A binder to this ArsR/SmtB family transcription factor from Treponema faced a mixed chemical problem. The site joined small nonpolar side chains on a helix to a stretch bearing both positive and negative charges, so one set of nanobody loops had to cover hydrocarbon while supplying partners for polar groups. All structures and binding effects described here came from prediction, and none from the laboratory.

Target sequence: MSLENAATLIVHPGKELEKLNALASAPRIAILSLLKNKDLNINEIASRLDLPRSSAATNVAILEEAGLVHVEYKRAKKGLQKRCSLAFEKILIEF

Starting nanobody: QVQLVESGGGLVQAGDSLRLSCAASGRIPGLTAVGWFRQAPGKERERVASINILRETTDYADSVKGRFTISRDNAKRTLYLQMNTLKPEDTAVYYCAARAFFNQTYWGQGTQVTVSS

This is the structural model for those sequences.
Amino acid sequence: MSLENAATLIVHPGKELEKLNALASAPRIAILSLLKNKDLNINEIASRLDLPRSSAATNVAILEEAGLVHVEYKRAKKGLQKRCSLAFEKILIEF
Amino acid sequence: QVQLVESGGGLVQAGDSLRLSCAASGRIPGLTAVGWFRQAPGKERERVASINILRETTDYADSVKGRFTISRDNAKRTLYLQMNTLKPEDTAVYYCAARAFFNQTYWGQGTQVTVSS
């Protein structure tokens, strides 16, 4: 079963400390929770958590750099829309 | 300090409707849940309706299910409670509440709702 394996992200602490650092944040955990089974743009994330837009954008960038969030630009009626989604369903930490 | 301010309470007859509003005076960064609670004389405060922002679920006390509707306007930082088909048993002080990161909880001062026969 090939494609379901992409749903579990395996993290090796000694090699991928950036992923662990990205998870160690209340706002980033909340953003990941919001993105469960959906995508949202930065404005939607900020509005739901009552965060400044800049704070939501910074935290999404950290999550994207760590490989925890996918960011895609999709064409919509009002131009390009930045859509954020999870890059995983589960995270497994292997020491 | 951010304050939650309720409005819309009052004296009404059984069967009437009321809409409560709760406005936040400013940003509550990291908002995770919002809700309405009520306390009748001699009783403990009980949850009436709530929105779990992270899970995107709503919950209602059985006694108000089908009659009350909670809603949230994120842009206005305002929480609403539409109360239809009011009964004398709904008489209470109604409080709005918000929860943020690290279990920070904010409460309003309350608004009286009185439902007469």

Numbering runs sequentially along each chain rather than by an antibody scheme. At the start, CDR1 lay along target residues L49 to P52, CDR2 reached target A30, K38 and R48, and CDR3 covered target A26, P27 and A30. Every mutation was made in the binder, on the best design so far, called the working design.

Trial 1 made L31I in CDR1, where leucine rested against target D50 and shared a backbone hydrogen bond with target L49. The modelled interface improved, and I31 was kept. The hydrogen bond survived, and the side chain now packed against L49, plausibly a better neighbor for hydrocarbon than an aspartate. Binder I53 lost its packing with target R48.

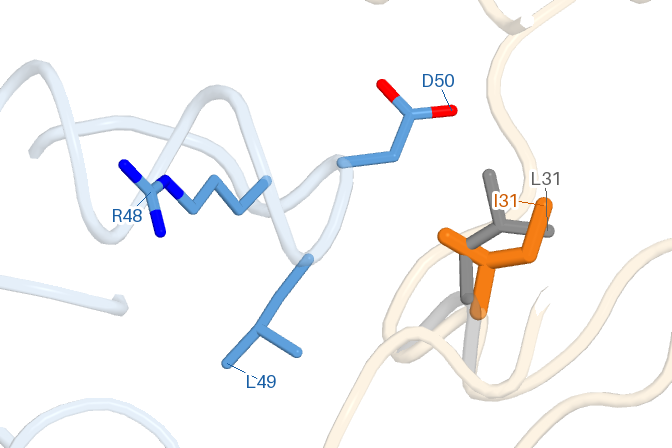
L31I near target R48, L49 and D50, with the old side chain gray, the new one orange and target residues blue. These views use one predicted model apiece and draw its polar contacts as dashes; only those that persist from model to model count as bonds in the text.

Trial 2 combined R27K+P29V. The arginine formed a salt bridge with target D50, bonded to the L51 backbone and lay against P52, while the proline only grazed this stretch. The variant was far less likely to bind, by the model, and had no reliable placement. Lysine's poorer hydrogen bonding or a looser loop might have been responsible.

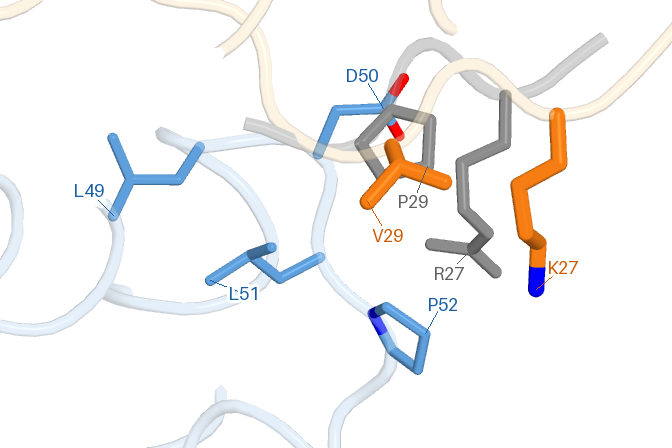
R27K+P29V beside target L49, D50, L51 and P52.

Trial 3 tested L54Y in CDR2, where leucine packed on target A30 and made a backbone hydrogen bond to target S33. This was predicted to diminish binding sharply, and the complex became uncertain. A space suited to leucine's shape may not have accommodated a rigid ring.

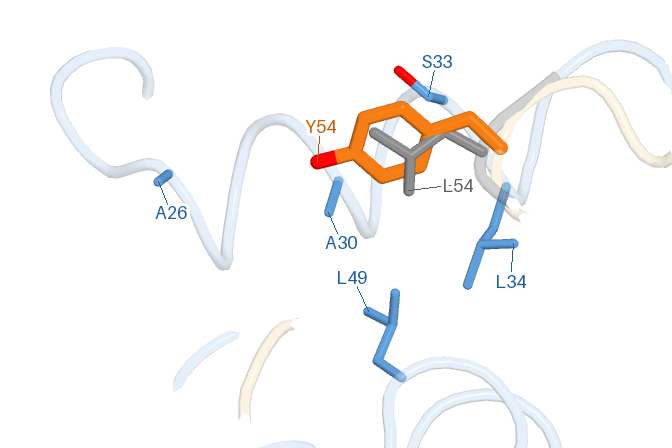
L54Y among target A26, A30, S33, L34 and L49.

Trial 4 introduced G26K+I53M+F101I. The glycine brushed target D50, the isoleucine brushed target L34 and R48, and the phenylalanine covered target A26, P27 and A30. The combination underperformed badly in silico. With all three loops altered and no dependable structure, the cause remained open.

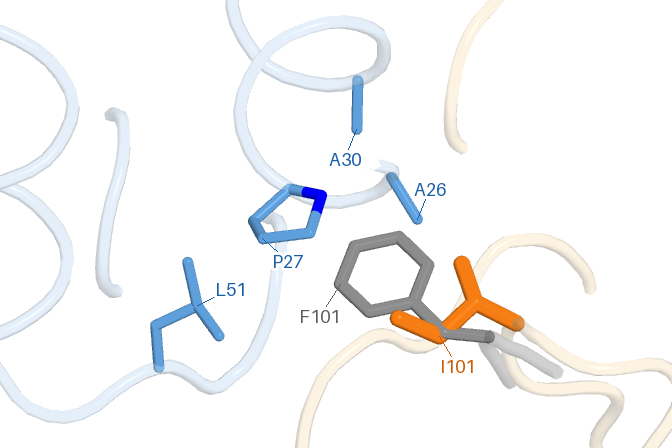
F101I by target A26, P27, A30 and L51, overlaid on the earlier pose.

Trial 5 paired R27G+F101M, replacing the arginine bridged to target D50 and the ring over target A26, P27 and A30. The modelled interface deteriorated greatly and lost its defined arrangement. Removing a charge while making a nonpolar anchor more flexible could have weakened both regions.

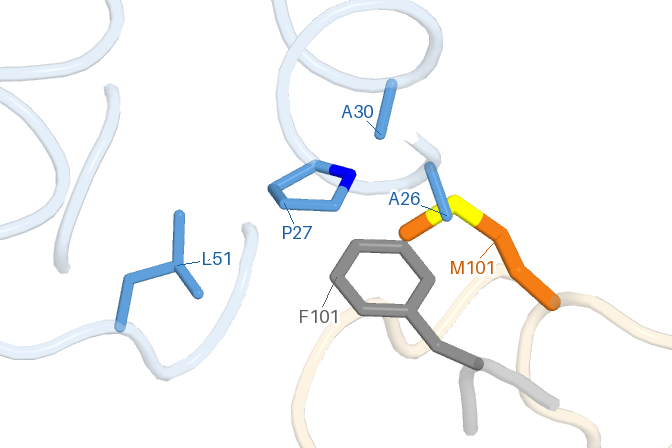
F101M facing target A26, P27, A30 and L51.

Trial 6 rewrote CDR1 with G26N+R27L+I28N. All three original residues met target D50: glycine marginally, arginine through its charge, and isoleucine through a backbone hydrogen bond. Binding became much less likely, by the model, with no credible docking. Losing a positive charge near the aspartate was one possible explanation.

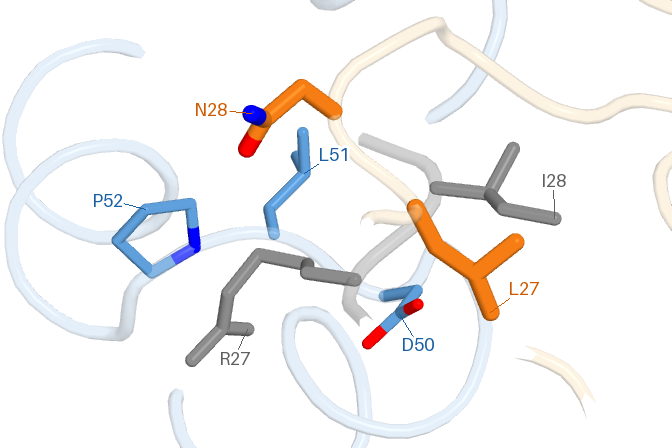
R27L+I28N by target D50, L51 and P52, overlaid on the earlier pose.

Trial 7 applied I31L+E56D+F101M. The isoleucine packed on target L49, the glutamate bridged to target K38 and R48, and the phenylalanine covered the helix around target P27. The variant underperformed in silico, and its placement was doubtful. It undid the gain-bearing mutation of trial 1, and the shorter aspartate may also have fallen short of its partners.

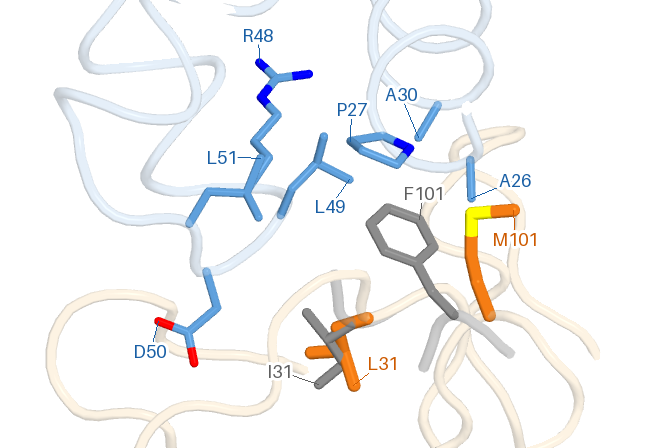
F101M and I31L near target A26, P27, A30 and R48 to L51, overlaid on the earlier pose.

Trial 8 brought together I28K+I31Y+F101I. Beforehand, binder I28 bonded through its backbone to target D50, I31 packed on target L49, and F101 covered target A26, P27 and A30. The set was predicted to boost binding and became the working design. K28 lay along target D50, L51 and P52, Y31 kept the L49 backbone bond while packing on D50, and I101 retained the ring's partners. Binder G30 gained a backbone bond to D50, and binder F102 reached target P27, whereas binder R27 released D50 and L51. CDR1 had apparently found a different grip, though no single mutation could be credited.

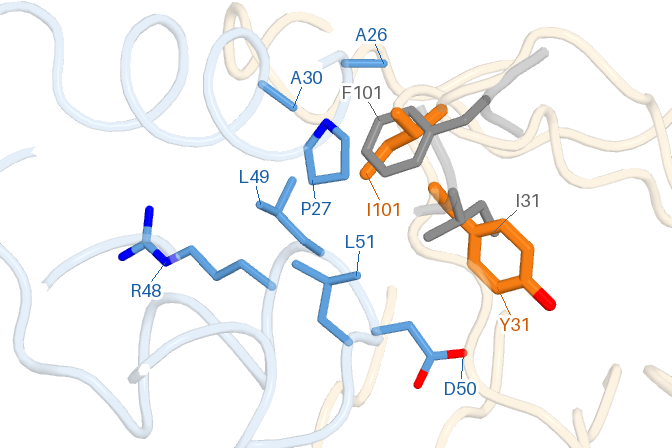
F101I and I31Y near target A26, P27, A30 and R48 to L51.

Trial 9 tried Y31H at the tyrosine that leaned on target D50 and bonded to the L49 backbone. The modelled interface was essentially unchanged in quality, so tyrosine stayed. Histidine preserved both contacts, and binder I101 added packing with target L51. The tyrosine hydroxyl therefore seemed dispensable.

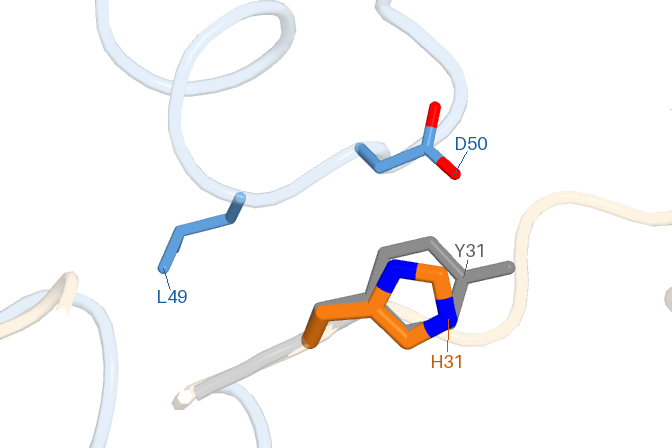
Y31H beside target L49 and D50.

Trial 10 made G30L+L54F. The glycine shared a backbone bond with target D50, and the leucine packed on target A30 and S33. The pair was predicted to diminish binding severely, leaving no trustworthy complex. Added bulk could have caused crowding at either position.

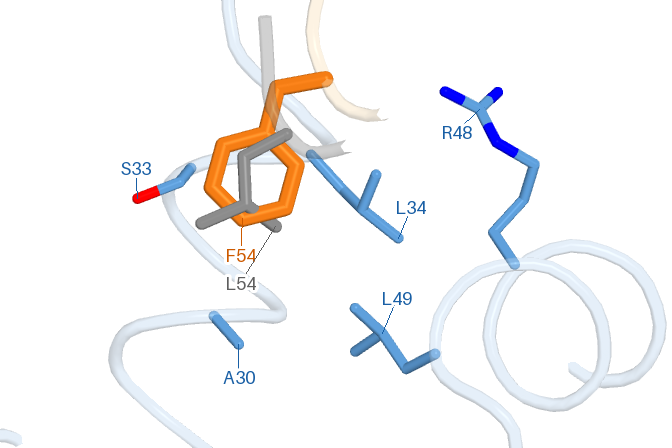
L54F among target A30, S33, L34, R48 and L49.

Trial 11 tested G30F alone, at that glycine bonded to target D50. The modelled interface deteriorated drastically, and the binder's position became unclear. Glycine probably allowed a close approach, or a backbone turn, that a side chain would obstruct.

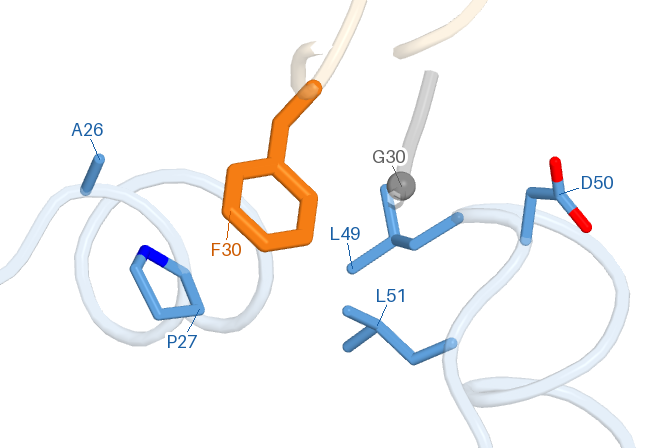
G30F near target A26, P27, L49, D50 and L51.

Trial 12 combined P29I+Y31R. The proline skimmed target D50 and L51, while the tyrosine packed on D50 and held the L49 backbone. The variant was more likely to bind, by the model, and was carried forward. R31 kept both contacts and added a salt bridge to D50, I29 remained peripheral, and binder I101 gained packing on target L51. The new charge pair was the likeliest benefit, although the mutations were not tested separately.

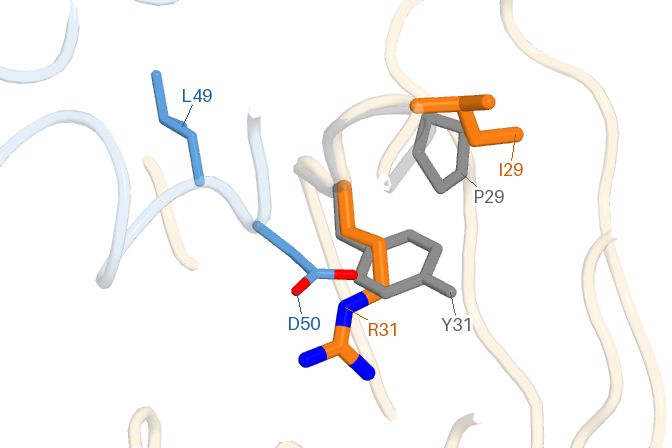
Y31R+P29I beside target L49 and D50.

Trial 13 introduced G30L+L54I+E56D, changing the glycine bonded to target D50, the leucine on target A30 and S33, and the glutamate paired with target R48. It underperformed heavily in silico and could not be placed reliably. Bulk at binder position 30 was again suspect, but the reshaped CDR2 side chains may have contributed.

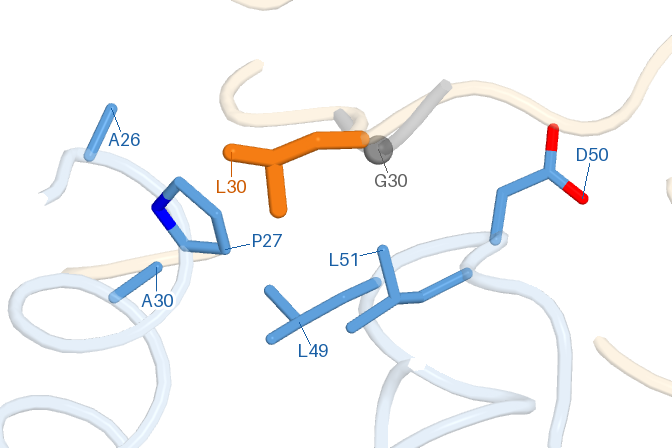
G30L near target A26, P27, A30, L49, D50 and L51.

Trial 14 applied K28I+R31Y. The lysine lay along target D50, L51 and P52, and the arginine bridged to D50. The modelled interface deteriorated steeply, with no settled binding mode. Both replacements had appeared in earlier working designs, which suggested that context mattered: here two positive charges left the aspartate's surroundings at once.

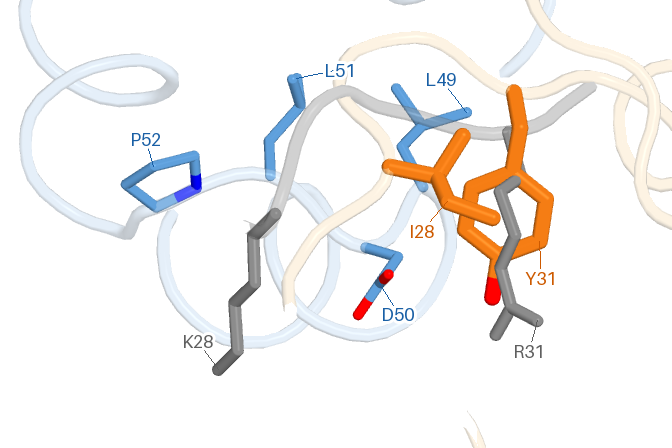
K28I+R31Y by target L49 to P52, overlaid on the earlier pose.

Trial 15 made G30F+I101M+F102T. The glycine bonded to target D50, while the two CDR3 residues covered target A26 and P27, with isoleucine also reaching A30 and L51. The variant was far less likely to bind, by the model, and its geometry was uncertain. G30F had been damaging alone, so little could be inferred about CDR3.

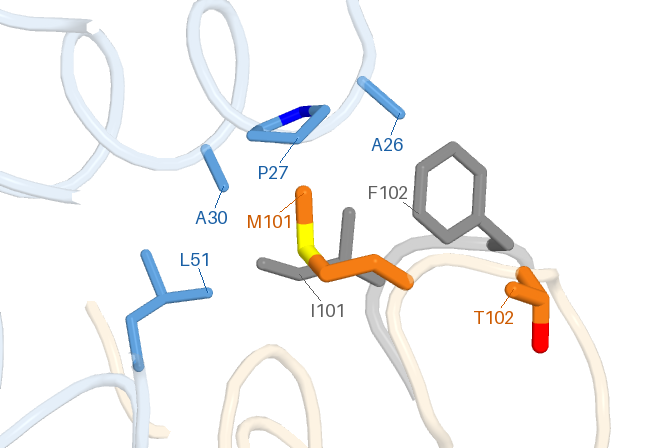
I101M+F102T by target A26, P27, A30 and L51, overlaid on the earlier pose.

Trial 16 tested I53V, trimming one carbon from a residue in only faint contact with target L34, R48 and L49. This was predicted to diminish binding greatly, and no convincing complex emerged. Such light contacts did not explain the result; the isoleucine may have supported the shape of CDR2.

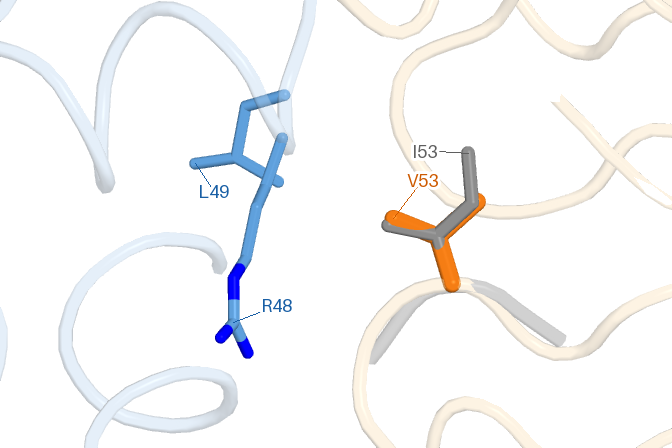
I53V by target R48 and L49, overlaid on the earlier pose.

Trial 17 joined R31I+L54W+E56Y. The arginine and glutamate formed salt bridges with target D50 and R48 respectively, and the leucine packed on target A30 and S33. The variant underperformed by a wide margin in silico, without a dependable orientation. Giving up two charge pairs while inserting large rings probably spoiled the fit.

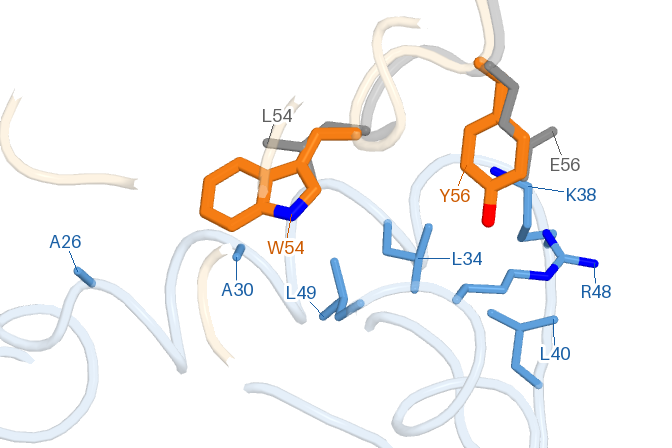
L54W+E56Y near target A30, L34, K38, R48 and their neighbors, overlaid on the earlier pose.

Trial 18 combined I29L+G30V+I101L. Binder I29 grazed target D50 and L51, G30 bonded to D50, and I101 covered target A26, P27, A30 and L51. The modelled interface deteriorated profoundly and became ill-defined. Even valine may have been too large in place of the glycine, though the two leucines could not be cleared.

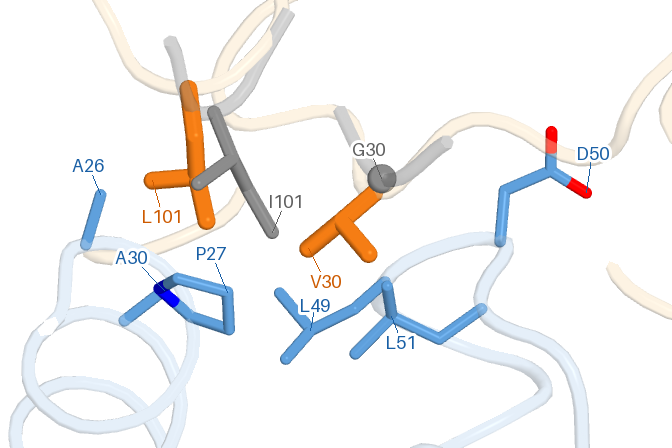
I101L+G30V near target A26, P27, A30 and L49 to L51, overlaid on the earlier pose.

The best design was that of trial 12, which differed from the start by I28K+P29I+L31R+F101I. It was far more likely to bind than the starting nanobody, by the model, although its predicted interface was only moderately confident.

Final nanobody: QVQLVESGGGLVQAGDSLRLSCAASGRKIGRTAVGWFRQAPGKERERVASINILRETTDYADSVKGRFTISRDNAKRTLYLQMNTLKPEDTAVYYCAARAIFNQTYWGQGTQVTVSS

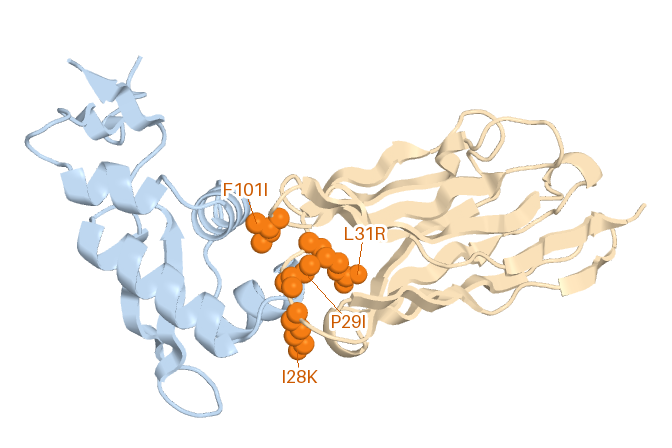
The final complex, with the target pale blue, the binder pale orange and side chains that differ from the start as orange spheres.

The predictions favored positive side chains around target D50: binder R31 and framework R77 as salt-bridge partners, and K28 lying along the loop. They also favored backbone pairing of binder G30 and R31 with target D50 and L49. Target R48 was met by the acidic binder E56 and, at its backbone, by framework R72, while binder N74 packed on target S47; the framework positions were never varied.

On the target helix, the model favored nonpolar cover, with binder I101 and F102 over A26 and P27 and binder L54 against A30 and S33. The clearest things to avoid, each predicted to be harmful on its own, were phenylalanine in place of binder G30, tyrosine in place of L54, and shortening I53 to valine. Every other replacement of G30, L54 or E56 also fared poorly, as did removing both K28 and R31, but only within combinations, which made those warnings less certain.